Substitutions in a minibinder against the 24 kDa subunit of NADH dehydrogenase

The target is the 24 kDa subunit of NADH dehydrogenase (ubiquinone) from Desulfarculus, or possibly one domain of it. The binder is a helical miniprotein of 63 residues.

Target sequence: MSLAEKSAYTEMPADVTPEMLTKIDQICADYRGKPGALIPVLQACQGVVGYLPEAVQQRIADGLGMAGHEVFGVATFYSFFTMKPRGRNVVRVCLGTACYVRGGKETMDRLTQHLTLNADGTTEDRRFTVEGVRCLGACGVAPVVVINEDTHRKIMADSVINLVERYQ

Starting binder: GPQEEYIKIEEFFREYSKKIFEKFKGDPEFKKQFYKFKKFLEENGAETVDEMRKLAKKFIALQ

Predicted structure:
């Protein structure tokens, strides 16, 4: 690979392994030529890598015969796609009106004071990504904190740190 | 169904991301212009592809 190709902003992040690239290429091959393939392909590839860095987006574009800017447009438009690394554990705090009044804000504040989060809500070591959500469907047991797929009920500010420390 | 919706969205982004790219080609901050476009759509309440196409024409004309 020439230096110009490496410097074309398509440098592949180190956490995208050759095995992941093989899966990405296979996903693209499976959808190649199908109308409306881009969103399903982006979803599947994000499932493989965890996020959609620009280098992966370009690989998807090449695999589907699309321009990189077309892929970028879709990937940036939908909020469930992310182009930035996420934490290994996703902490979601309910901040809907009922949960907010019952202590969800204080729980969120305690988390953000304890964890040093970047602008994307992710710790430097990528252990956690923290985000507020409006409704988790469990407001009767507020405050609710969901970590990955685990729902935790009545998690007050004074207990949330002990809770998150159980996650690697 | 969902496949028809994906096709419409893909066609929209193929058409208008290309127009934005061509309008701002050579601009080292092309991605900032695309984020401005996304914000413009959101602030103007675009919920359908037809609304997005209408607003996209306005955005391109304003640049």
């Amino acid at each position: 690979m020439s230096l110009a190709e490496k410097s074309a902003y398509t440098e592949m992040p180190a956490d995208v392994t050759p095995e992941m690239l093989t899966k990405i290429d296979q996903i693209c091959a499976d959808y190649r030529g199908k109308p409306g393939a881009l969103i399903p392909v982006l979803q599947a590839c994000q499932g493989v890598v965890g996020y959609l860095p620009e280098a992966v987006q370009q690989r998807i574009a090449d695999g589907l015969g699309m321009a990189g800017h077309e892929v970028f447009g879709v990937a940036t438009f939908y909020s469930f796609f992310t182009m930035k690394p996420r934490g290994r554990n996703v902490v979601r705090v309910c901040l809907g009106t009922a949960c907010y009044v019952r202590g969800g804000k204080e729980t969120m504040d305690r988390l953000t004071q304890h964890l040093t989060l970047n602008a994307d809500g992710t710790t430097e070591d990528r252990r956690f990504t923290v985000e507020g959500v409006r409704c988790l469907g469990a407001c009767g047991v507020a405050p609710v904190v969901v970590i990955n797929e685990d729902t935790h009920r009545k998690i007050m500010a004074d207990s949330v740190i002990n809770l998150v420390e159980r996650y690697q | 169904g969902p496949q028809e919706e994906y096709i419409k969205i893909e066609e929209f982004f193929r058409e208008y991301s290309k127009k934005i790219f061509e309008k701002f080609k050579g601009d080292p901050e092309f991605k900032k212009q695309f984020y401005k476009f996304k914000k413009f759509l959101e602030e103007n309440g675009a919920e359908t592809v037809d609304e997005m196409r209408k607003l996209a024409k306005k955005f391109i004309a304003l640049q």

The site on the target joins a loop and helix start, P35 to P40, with the mostly helical stretch from M66 to Y78, and includes E54. It offers nonpolar side chains, acidic groups and exposed backbone.

All structures and binding effects here are computed by a prediction model, and none is measured. Each round alters the parent, meaning the best design so far, and is compared with it. The starting binder cannot be placed on the target with confidence.

Round 1. F21N leaves predicted binding essentially unchanged. It exchanges an aromatic ring in the binder's first helix for a small polar amide. Neither version has a reliable placement, so there are no contacts to compare, and the starting design remains the parent.

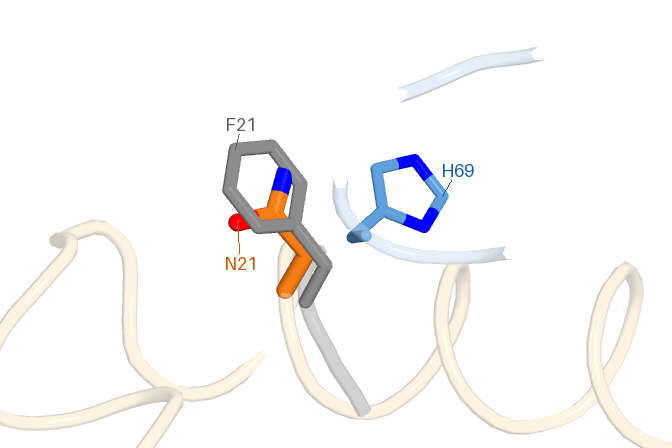
F21N is shown near target H69, with the old side chain in gray, the new one in orange and target residues in blue. Only one of the repeated predictions is pictured each time, with dashes for its possible hydrogen bonds; only those that persist from model to model count as bonds in the text.

Round 2. I7D/E10Q/R14Y/F21L is predicted to weaken binding. All four substitutions lie in the first helix, and they change its charge and hydrophobic pattern together. The binding mode is still uncertain, so the loss cannot be traced to any one of them.

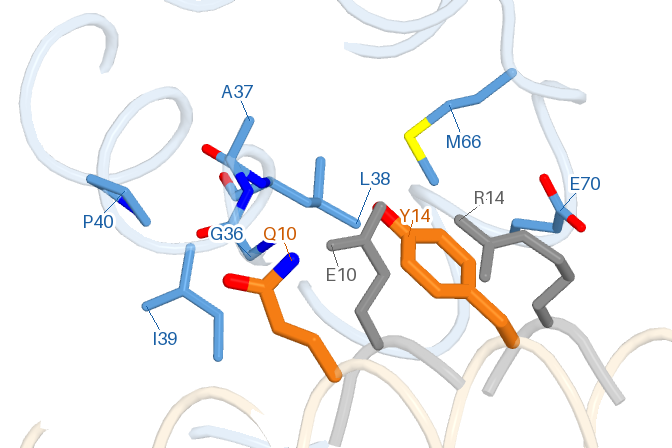
E10Q and R14Y are shown with target G36 to P40, M66 and E70.

Round 3. E10M/F34Y is a poorer predicted binder. An acid in the first helix becomes nonpolar, and a ring in the second gains a hydroxyl. Again there is no trustworthy arrangement from which to explain the result.

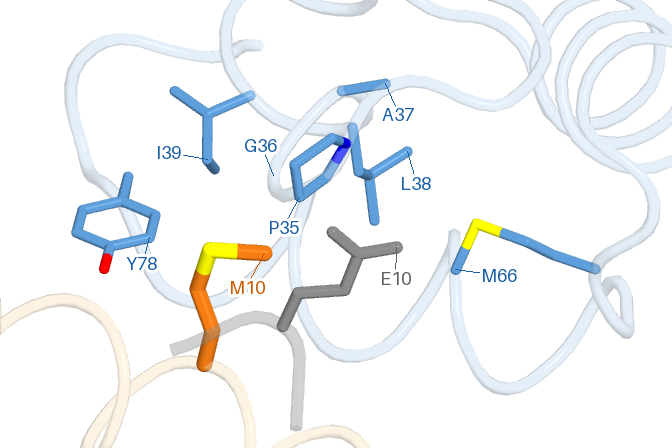
E10M is shown with target P35 to I39, M66 and Y78.

Round 4. E10K gives a predicted loss. This lone charge reversal suggests that glutamate suits the position better than lysine, although neither design docks clearly enough to show why.

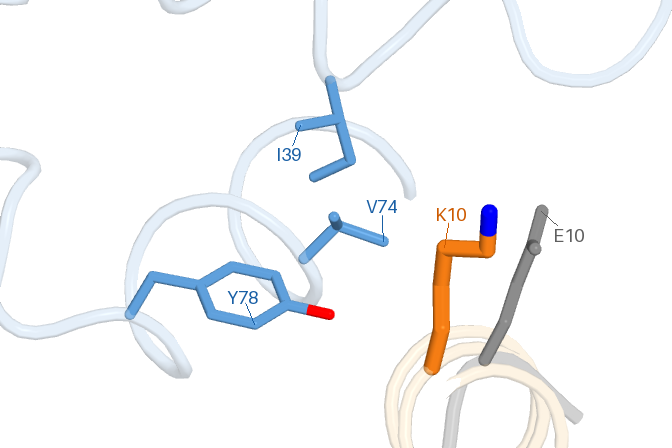
E10K is shown with target I39, V74 and Y78, with the old binder superimposed on the new pose.

Round 5. F13L is predicted to improve binding greatly. The binder now takes up a defined position, with L13 of its first helix resting against target V74 and F77. Both side chains are hydrophobic, so the likely difference is shape: leucine may fit where the larger, rigid ring keeps the helix from settling. This design becomes the parent.

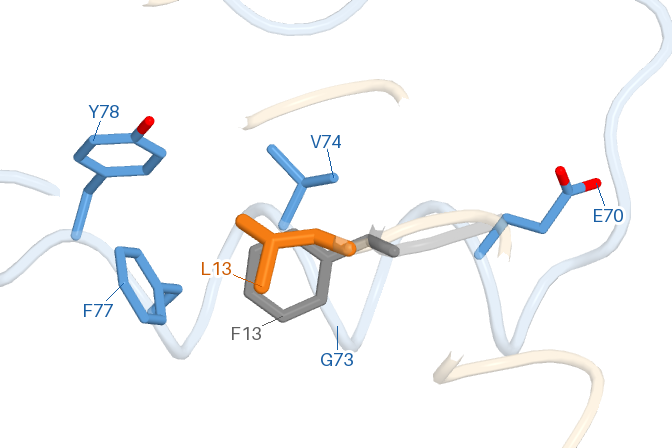
F13L is shown with target E70, G73, V74, F77 and Y78.

Round 6. R14F/D27S brings a large predicted loss. In the parent, binder R14 lies along target L38, M66 and E70 and forms a salt bridge with E70. Phenylalanine touches the same residues and adds V74, but cannot pair with the acid. D27S removes a negative charge near target E54, which should be harmless or helpful, and binder F34 picks up target T76. The missing salt bridge is the likelier cause, though the two substitutions are not separated.

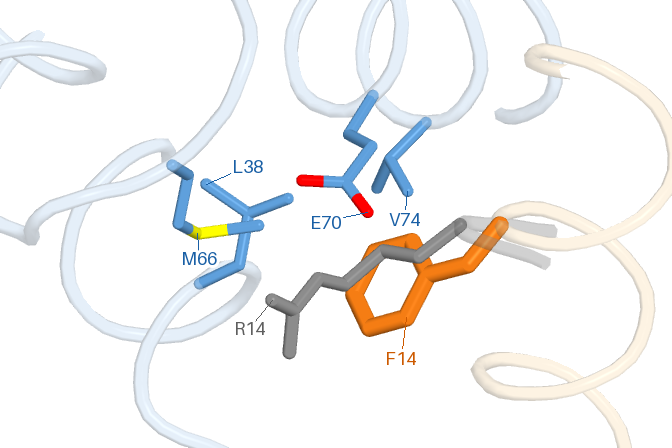
R14F is shown with target L38, M66, E70 and V74.

Round 7. F34K/Y35M is predicted to impair binding severely. In the parent's second helix, F34 covers target F72 and G73, while Y35 meets F72 and T76. With both rings gone, the binder no longer has a reliable placement. Putting a charged lysine against this largely nonpolar patch is plausibly costly, but either substitution could contribute.

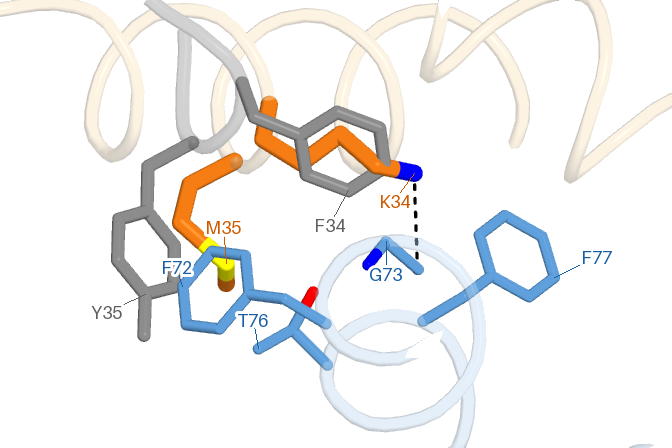
F34K and Y35M are shown with target F72, G73, T76 and F77.

Round 8. K18R/Y35R yields a predicted gain. Binder K18 only grazes target H69, whereas R18 lies against H69 and E70 and forms a salt bridge with E70, probably helped by its longer reach and broad guanidinium group. R35 keeps only faint contact with target F72 and T76, and binder F34 shifts from F72 to T76. The new salt bridge is an appealing explanation, but the gain belongs to the pair. The ring at position 35 is evidently dispensable here, and both substitutions pass into the parent.

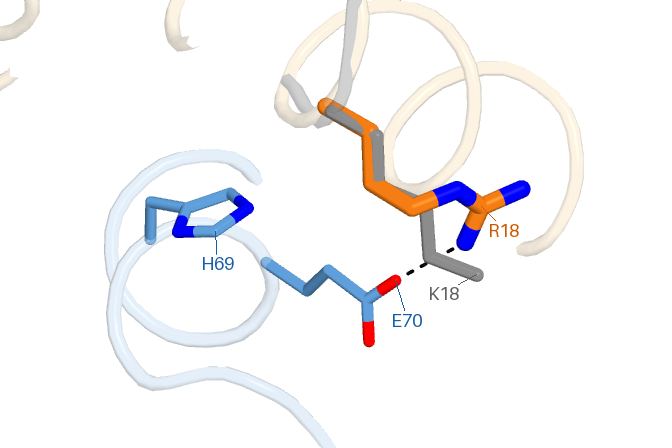
K18R is shown with target H69 and E70.

Round 9. E10L is predicted to weaken binding. Binder E10 hydrogen bonds to the backbone of target A37, L38 and I39, at the start of a helix, where free amide NH groups welcome a carboxylate. Leucine touches G36, L38 and V74 but cannot make these bonds. Binder I7, R14 and R18 also each lose a contact, while M52 gains one with target F77. The glutamate appears to anchor the first helix, which may also account for the result with E10K.

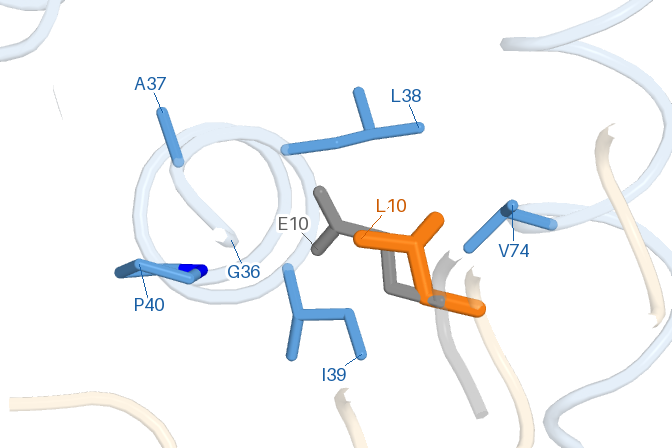
E10L is shown with target G36 to P40 and V74.

Round 10. I9F/E10Y/R18K/K38S produces a large predicted loss. The parent has the E10 backbone bonds, the R18 salt bridge, and hydrogen bonds from binder K38 to the backbone of target T76 and F77, while I9 merely brushes target Y78. The variant has no dependable binding mode. Altering three polar anchors at once probably explains this, but their shares are unknown.

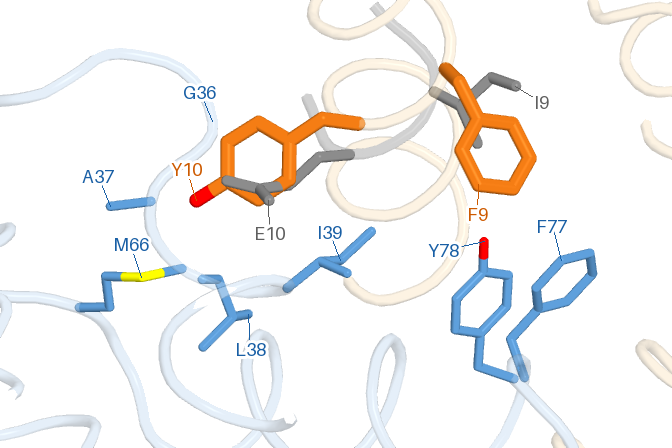
E10Y and I9F are shown with target G36 to I39, M66, F77 and Y78.

Round 11. K38R makes a poorer predicted binder. Arginine keeps the charge and the contact with target F77, but loses the hydrogen bonds to the T76 and F77 backbone. Lysine's compact ammonium group seems better suited to the carbonyls at this helix end. The binder's second helix also rearranges its contacts: F30 leaves target H69 and F72, while F34 gains F72 and L41 gains F77. Even a conservative exchange can disturb a precise fit.

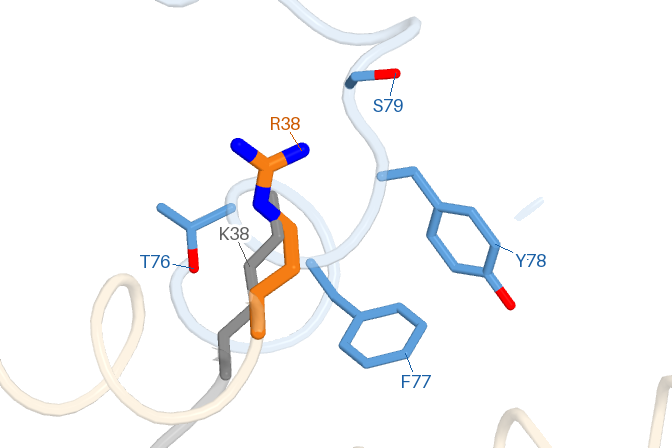
K38R is shown with target T76, F77, Y78 and S79.

Round 12. G26V is predicted to impair binding sharply. Neither residue makes lasting contact with the target, so the contacts offer no explanation. Position 26 lies in the loop between the binder's first two helices, where glycine may allow a turn that branched valine would strain.

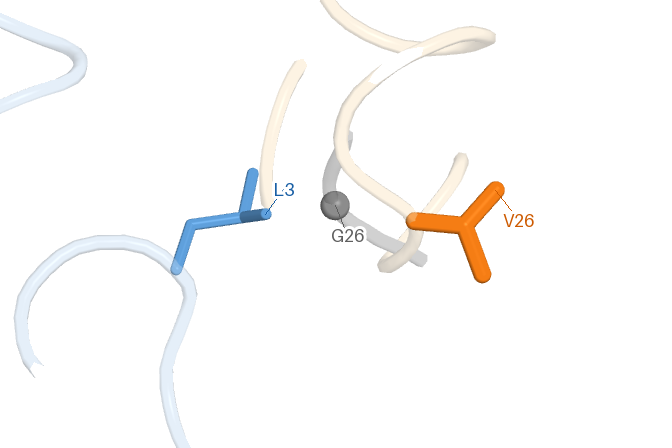
G26V is shown with target L3.

Round 13. Y6M/D27M/Q33K/I60L is predicted to strengthen binding. Binder D27 sits close to the like-charged target E54, and M27 removes that pairing while adding contact with target H69. M6 only skims target I39 and Y78, where Y6 lay firmly against I39. Positions 33 and 60 stay clear of the target before and after. D27M is the most plausible contributor, although it is not tested alone. All four substitutions are carried into the new parent.

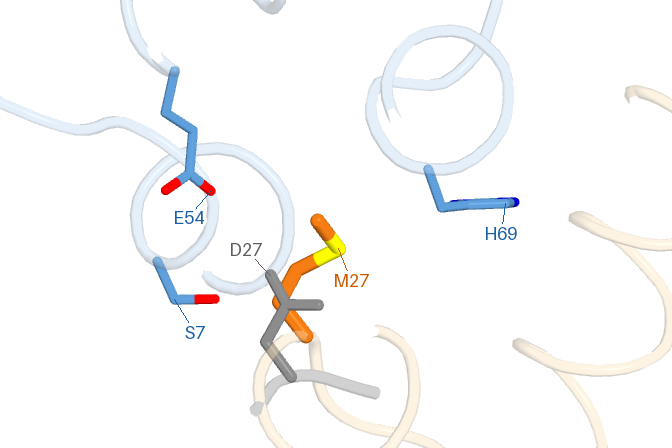
D27M is shown with target S7, E54 and H69.

Round 14. R14Y results in a predicted loss. Like phenylalanine earlier, tyrosine keeps target L38, M66 and E70 and adds V74, but gives up the salt bridge. Binder I7 also leaves target P35, and E10 loses its contact with G36 and its bond to A37. New contacts from binder S17, K38 and M52 do not compensate. This single substitution supports the idea that position 14 needs its charge as well as its bulk.

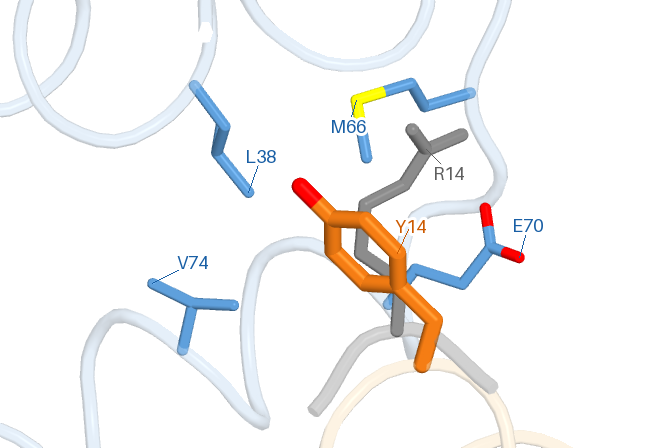
R14Y is shown with target L38, M66, E70 and V74.

Round 15. E10L, applied to the current parent, is again predicted to weaken binding. Leucine meets target G36, I39 and V74, but the backbone hydrogen bonds disappear. Binder I7, L13 and R14 lose target P35, Y78 and L38 respectively, while S17, K38 and M52 gain contacts. The same result in two parents suggests that nonpolar contact cannot stand in for this carboxylate.

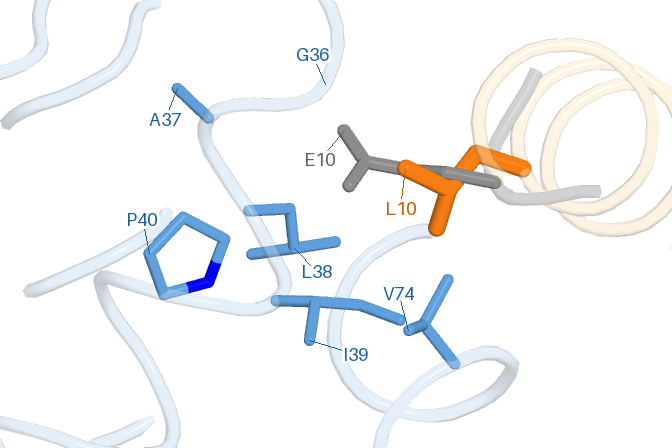
E10L is shown with target G36 to P40 and V74.

Round 16. R18Q/K31R is a poorer predicted binder. Q18 touches and hydrogen bonds to target H69, but the salt bridge from R18 to E70 is gone, and binder E10 loses some contact with target I39. R31 does what K31 does, pairing with target E54 and leaning on F72. Since those contacts survive, position 18 is the more likely source of the loss.

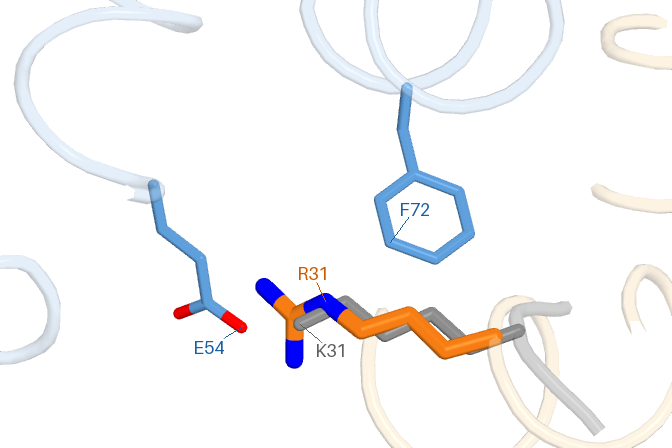
K31R is shown with target E54 and F72.

Round 17. F30Y/F34Y leads to a large predicted loss. Binder Y30 retains target H69 and F72 and adds a hydrogen bond to the H69 backbone. Y34 bonds to the backbone of target G73 and stays against it, but loses T76. Extra hydrogen bonds are no guarantee of a gain: burying the hydroxyls may cost more than the bonds return, or may nudge the rings out of place. The effect of each is unresolved.

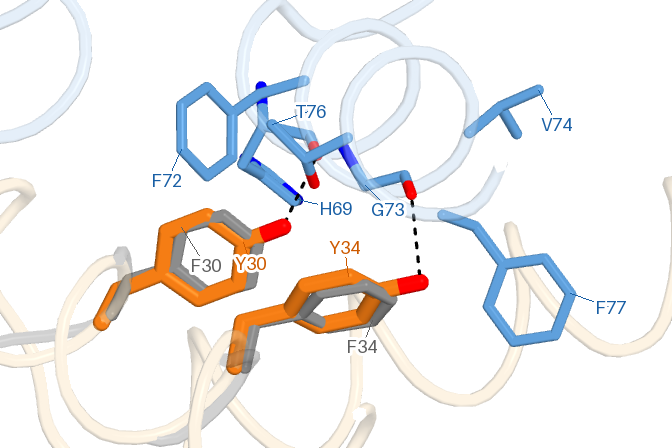
F30Y and F34Y are shown with target H69, F72, G73, V74, T76 and F77.

Round 18. I7Y/R14H is predicted to weaken binding greatly. Binder I7 rests on target P35 and G36, whereas Y7 finds no stable partner. The shorter, mostly neutral H14 has only marginal contact with target L38, M66, E70 and V74 and forms no salt bridge. Binder E10 also loses G36 and its bonds to A37 and L38. Despite new contacts from binder I9, S17 and K31, this part of the first helix appears to lose its hold.

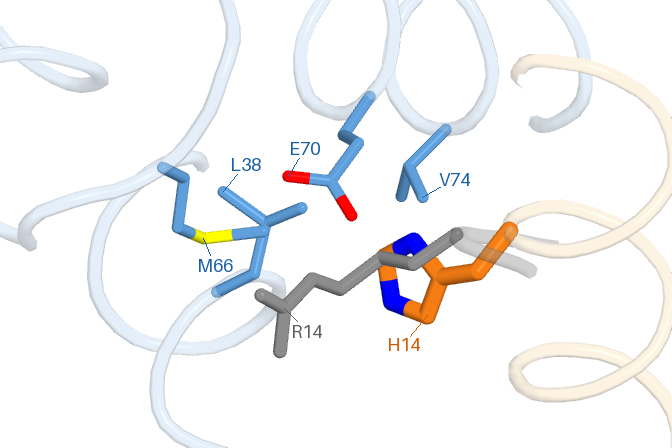
R14H is shown with target L38, M66, E70 and V74.

The best design overall is the one from round 13, carrying Y6M/F13L/K18R/D27M/Q33K/Y35R/I60L. It is a far better predicted binder than the starting design, and its interface is modelled with confidence.

Final binder: GPQEEMIKIEEFLREYSRKIFEKFKGMPEFKKKFRKFKKFLEENGAETVDEMRKLAKKFLALQ

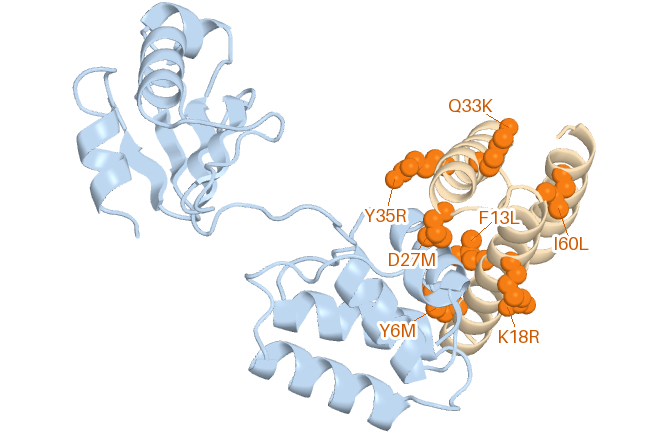
The final complex is shown with the target in pale blue, the binder in pale orange and side chains that differ from the start as orange spheres.

The predictions favor a binder that sets precise polar anchors around a closely fitted nonpolar center. On its first helix, they favor leucine at 13 against target V74, F77 and Y78, glutamate at 10 for the backbone of A37 to I39, and arginines at 14 and 18 for E70. Binder I7 covers target P35 and G36, and F21 meets H69.

On the second helix, they favor phenylalanines at 30 and 34 over target H69, F72, G73 and T76, and lysine at 38 for the T76 and F77 backbone. A positive residue at 31 pairs with target E54, and the uncharged methionine at 27 reaches H69. The evidence is firmest for positions 10, 13, 14 and 38, and for the loop glycine at 26, where single substitutions isolate the effect.

The predictions argue against phenylalanine at 13, valine at 26, arginine at 38, and trading the charge at 10 or 14 for more nonpolar contact. More tentatively, they disfavor an acid near target E54, a neutral residue at 18, and hydroxyls or charge on the nonpolar pair at 30 and 34.